# Mutating a minibinder against Arabidopsis lumazine synthase

The target, chloroplastic 6,7-dimethyl-8-ribityllumazine synthase from Arabidopsis thaliana: VRHVTGSLIRGEGLRFAIVVARFNEVVTKLLLEGAIETFKKYSVREEDIEVIWVPGSFEIGVVAQNLGKSGKFHAVLCIGAVIRGDTTHYDAVANSAASGVLSASINSGVPCIFGVLTCEDMDQALNRSGGKAGNKGAETALTALEMASLFEHHLK

The starting binder, 65 residues long: MSLAEKLVARSIEMARRRGEEPYKAKVFEKKYYIVITLKSKNRYFVFMYDKDSGELDLAQEWKVQ

In silico complex, binder last:
């Protein structure tokens, strides 16, 4: 039985866009740094990474779709942070971001990776954006690498 | 005093100048930053220290419900 998978060690030549939400910038900046460091660790060149800032996680999907349809990138990594608090808007933003990234990926045919951190509070978010609990941005950059490689080397 | 302890003390002073008395502090060490969270009766503060520039800034704050 033949198995195919993307490669994490073949980042050279792959181009990535990172859409990052400014809302909760303390967290999203840390997620972004983890993602960039991960791409560089796996041989993605700095000039092959483009970062696009958006106001919030709700705006990610439309930008991701535009970037995916541009033909310029092998994958689009979508970074944001949504922290629950006392508002009922948390679920709406988180669900809209998830739906938007999924739609962008399907509609563009380019992997769009959901890297939006959804947490109960700031401490939880900070623990997931570097440190003992890892970095969600780094984790999703690995997913972006694997998906970009799979498409570039096996499905295109 | 460690750098983290000095930064917590500075962050507490900044919160006090804003009329708050922090009762809980946490430190999150990152590669390029040290992040300090302070919880007080009425407000929650997030300070970021940039290891390269040496600047400590209030990055976020909000009311405690």

The binder laid a four-stranded sheet against two helical stretches of the target, one carrying V26, L30, E33 and E37, the other M122, D123 and L126. Target loops bearing N24, D86 and G130 bordered the site. All structures and shifts in binding described here came from computation, and no experiment checked them. Each design was compared with the baseline, the best sequence up to that point.

## V to M at position 35, Q to K at position 60

This pair was expected to give a far weaker binder. Originally, V35 on strand 2 rested on target L126, and Q60 on strand 4 hydrogen-bonded to target N24 while lying against V26. The mutant had no reliable docked model, so neither the longer side chain nor the new charge could be singled out.

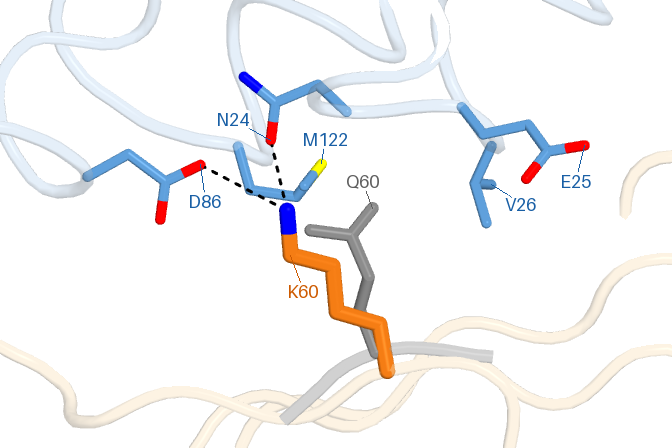
Q to K at position 60 near target N24, V26 and M122, with the old side chain gray, the new one orange and target residues blue. The close-ups each come from a single predicted structure, whose polar contacts are dashed; the description keeps to bonds found in a majority of the models.

## K to Y at position 31, M to Y at position 48

A much weaker binder was expected here too. Loop residue K31 had formed a salt bridge with target E37, and M48 on strand 3 had covered target V26. Tyrosine lacks lysine's charge and methionine's flexibility, but without a trustworthy pose these remained possible explanations only.

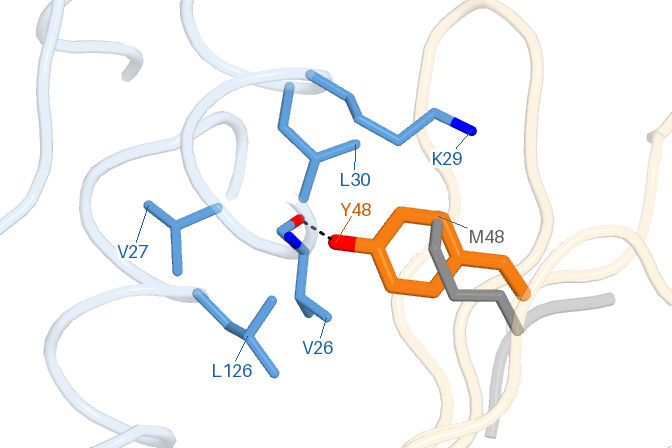
M to Y at position 48, with target V26, K29 and L30.

## K to M at position 30, D to E at position 52

The design was expected to be a stronger binder and became the baseline. Loop residue K30 had hydrogen-bonded to the backbone of target L126 and G130. Methionine gave up those bonds but nestled against target L30, L126, G130 and G131, plausibly a good place for an uncharged, flexible chain. K31 stopped packing against target E37. Position 52, also in a loop, made no lasting contact either way, so methionine was the likelier contributor.

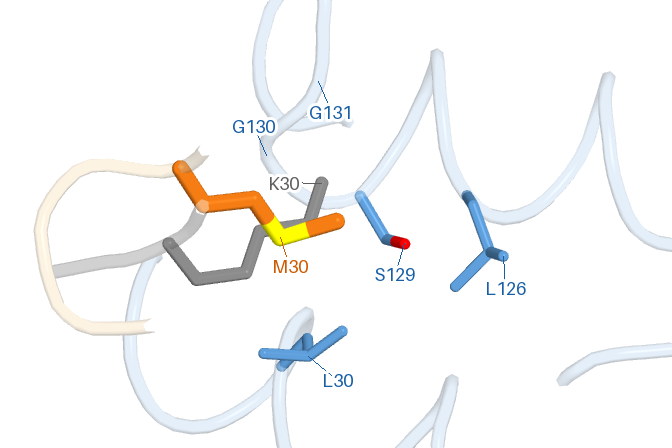
K to M at position 30, among target L30, L126, G130 and G131.

## R to K at position 17, M to F at position 30

These mutations were expected to yield a weaker binder. F30 kept target L30, L126 and G130 but missed G131, perhaps because a rigid ring followed the loop less well. Target V26 gained binder V35 as a neighbor and lost A59. Position 17, in the binder's helix, stayed off the interface.

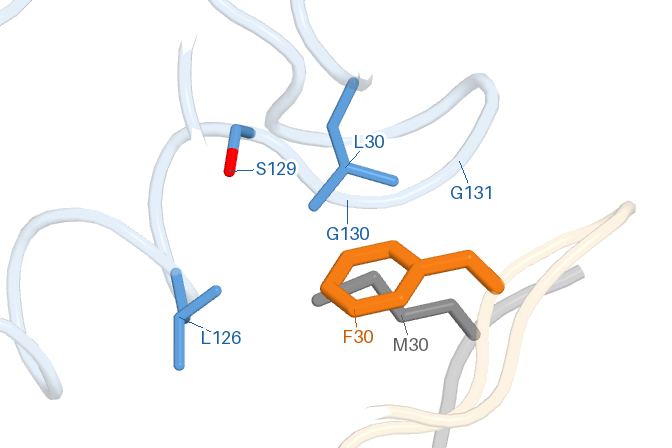
M to F at position 30, beside target L30, L126 and G131.

## Y to S at position 33, M to I at position 48

Again the expectation was a weaker binder. Y33 on strand 2 had leaned on target L30 and hydrogen-bonded to E33, whereas serine only grazed L30. I48 retained target V26 but not L30, from which binder M30 also withdrew. Uncovering that leucine probably outweighed new packing by the binder's K31 and Y32.

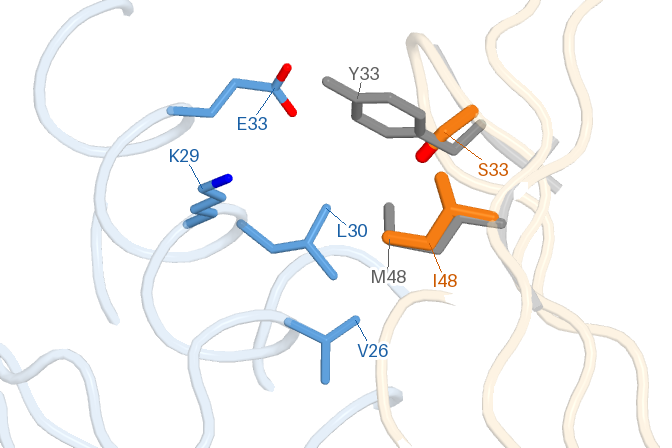
Y to S at position 33 and M to I at position 48, with target V26, L30 and E33.

## F to Y at position 28, Q to F at position 60

This design was expected to be a weaker binder despite any gains. On strand 1, Y28 added a hydrogen bond to target D123 but lost phenylalanine's contact with N127. F60 still lay on target V26, yet could not hydrogen-bond to N24. New contacts elsewhere, including a salt bridge from binder D57 to target K29, apparently did not compensate.

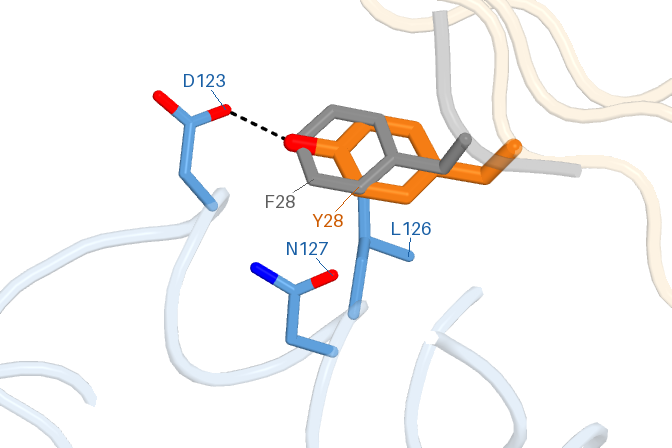
F to Y at position 28, against target D123, L126 and N127.

## E to D at position 29, M to Q at position 48

The result was expected to be a weaker binder. E29 on strand 1 had only brushed target G130 and G131, and aspartate made no steady contact. Q48 scarcely reached target V26 and L30, where methionine had packed, suggesting that an amide suited this greasy patch poorly.

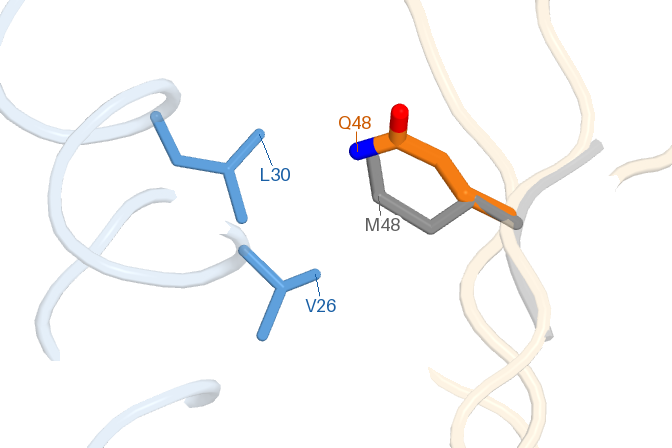
M to Q at position 48, facing target V26 and L30.

## F to E at position 28, Y to P at position 32

Together these were expected to make a far weaker binder. F28 had spanned target D123, L126 and N127, and loop residue Y32 had hydrogen-bonded to target E37. No convincing complex emerged. Glutamate might have been repelled by D123, while proline removed the hydroxyl and could have distorted the loop.

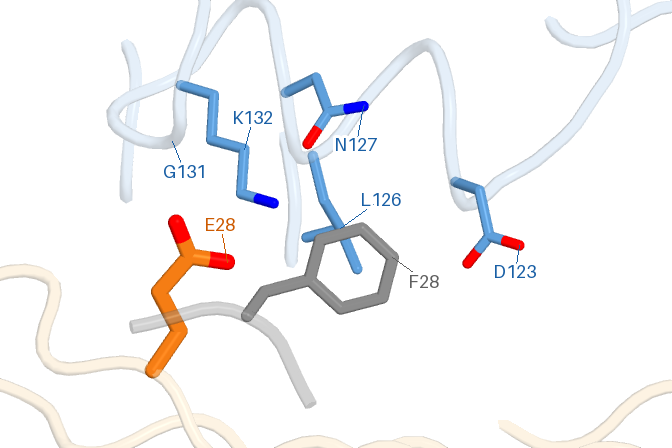
F to E at position 28, near target D123, L126 and N127.

## T to L at position 37, W to Y at position 62

A stronger binder was expected, and both mutations entered the baseline. On strand 2, threonine had hardly touched the target, whereas the longer leucine packed against its M122 and D123. On strand 4, Y62 preserved tryptophan's contact with target M122 and added a hydrogen bond to N24. Binder K39 also formed a salt bridge with target D123. Either mutation could have helped.

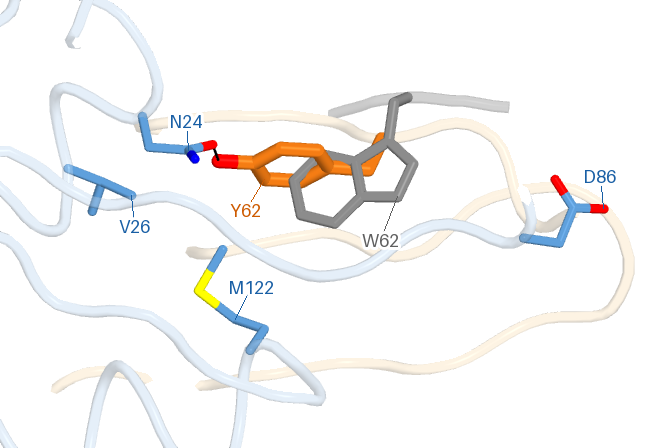
W to Y at position 62, with target N24 and M122.

## M to L at position 30, Q to E at position 60

This combination was expected to be a much weaker binder. The binder's new leucine touched target L30 and G130 but lost L126 and G131, possibly because it was shorter and branched. E60 lost the hydrogen bond that glutamine now made to the target's V26 backbone, consistent with replacing a donor by a carboxylate. Binder M48 also left target L30.

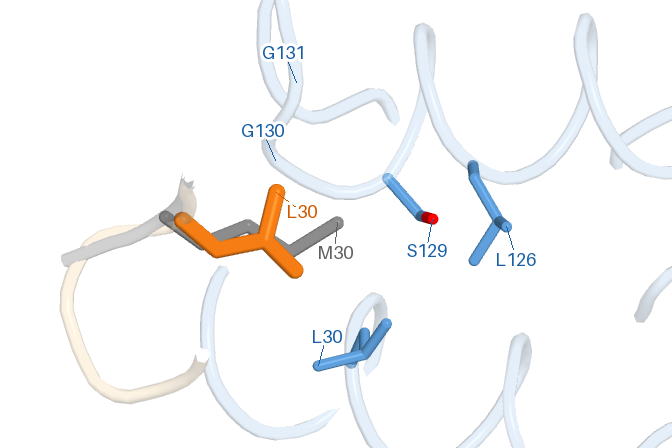
M to L at position 30, near target L30, L126, G130 and G131.

## S to T at position 53, Q to N at position 65

The design was expected to be about as strong a binder as the baseline, which stayed. Loop position 53 remained clear of the target. Terminal Q65 had skimmed target G85 and D86, and asparagine hydrogen-bonded to the G85 backbone, though a bond at an exposed chain end may be worth little.

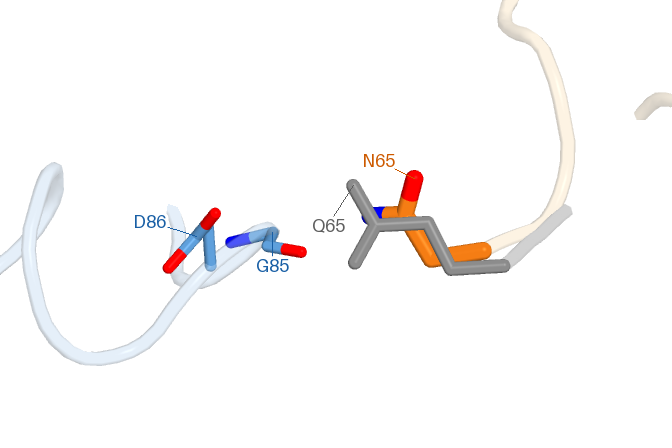
Q to N at position 65, beside target G85 and D86.

## R to K at position 16, L to T at position 37

With these mutations, a weaker binder was expected. Restored T37 merely grazed target D123 and L126. The binder also lost K39's salt bridge, V46's packing on target M122 and A59's on V26. Since helix position 16 made no steady contact, this supported a role for leucine in the earlier gain, without strictly isolating it.

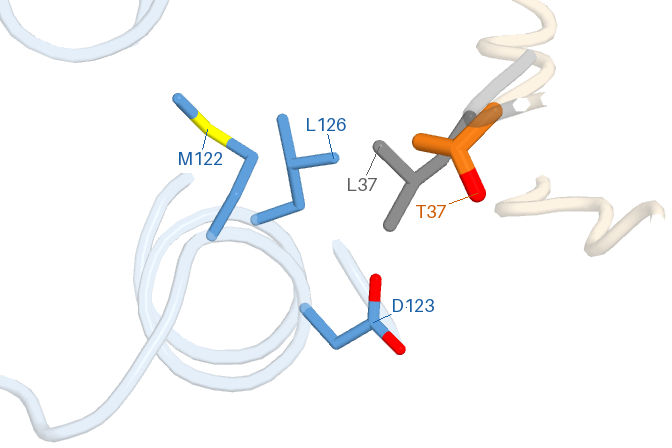
L to T at position 37, with target M122, D123 and L126.

## F to V at position 28, K to E at position 31

The mutant was expected to be a far weaker binder. The smaller V28 held only target L126, giving up D123 and N127. E31 lost the salt bridge to target E37, as like charges would suggest. Binder L37 picked up target L126, but K39's salt bridge disappeared.

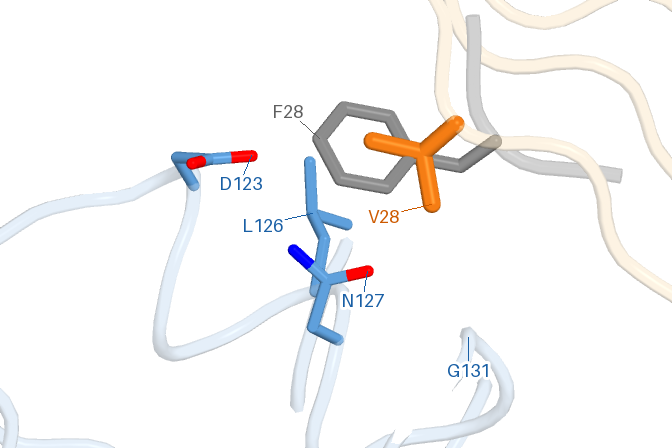
F to V at position 28, near target D123, L126 and N127.

## K to R at position 51, E to D at position 61

Though conservative, this pair was expected to give a weaker binder. Neither loop position 51 nor position 61 on strand 4 steadily touched the target, before or after. Binder K39 lost its salt bridge to target D123, but the contacts did not explain why.

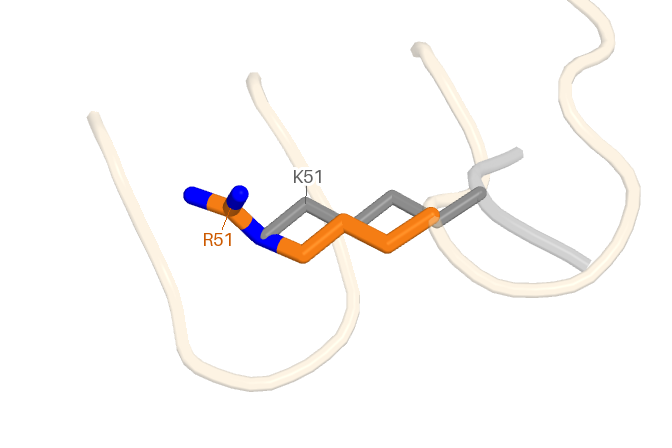
K to R at position 51, with no target residue near enough to draw.

## E to Y at position 20, Q to N at position 65

This was expected to be neither a stronger nor a weaker binder, and it was not carried forward. Loop position 20 stayed off the interface, and binder Y44 slipped off target M122. This time N65 made no stable contact, casting doubt on its earlier hydrogen bond.

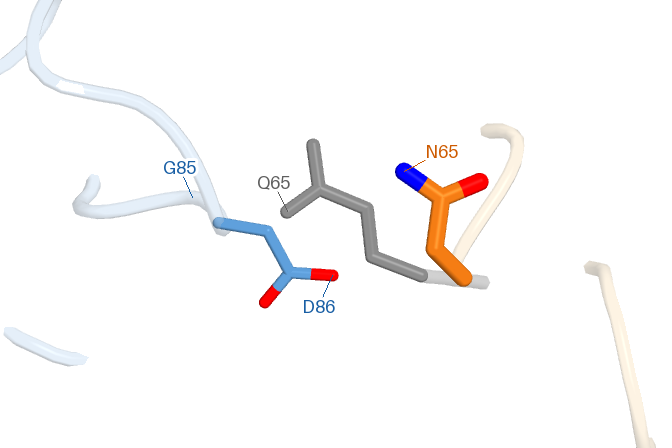
Q to N at position 65, near target G85 and D86.

## M to T at position 30, M to N at position 48

A far weaker binder was expected. Both methionines had covered target L30, with M30 also reaching L126 and M48 reaching V26. Short polar replacements probably left this hydrophobic surface bare, although no dependable pose was available to show it.

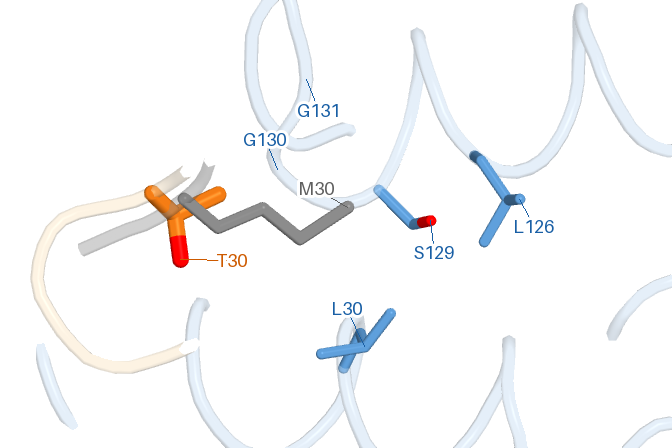
M to T at position 30, overlaid on the earlier design's pose, with target L30, L126 and G130.

## What the target wants from a binder

The best design combined K to M at position 30, D to E at position 52, T to L at position 37 and W to Y at position 62. It had a confidently modelled interface and was expected to be a far stronger binder than the start.

Its sequence: MSLAEKLVARSIEMARRRGEEPYKAKVFEMKYYIVILLKSKNRYFVFMYDKESGELDLAQEYKVQ

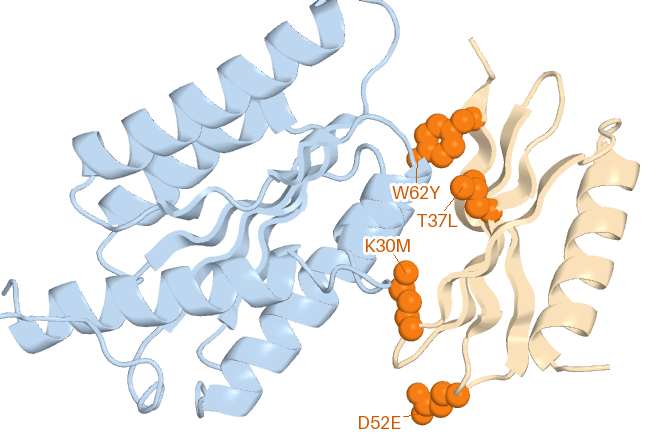
The final complex, with the target pale blue, the binder pale orange and side chains changed from the start as orange spheres.

The predictions favored hydrophobic cover over the target's V26, L30, M122 and L126. On the binder, that meant flexible methionines at positions 30 and 48, phenylalanine at 28 and leucine at 37, supported by V35, Y44 and V46. Around this core they favored positive charges facing acids, with binder K26 and K39 at target D123 and K31 at E37. Hydrogen bonds completed the interface: binder Y32 to target E37, Y33 to E33, Y62 to N24 and Q60 to the V26 backbone.

Designs fared worse with small, polar, branched or aromatic replacements for the methionines, acids facing target acids, or loss of the amide at position 60. Binder positions 20, 53 and 65 appeared tolerant. Because mutations always came in pairs, each preference for a single residue remained an inference.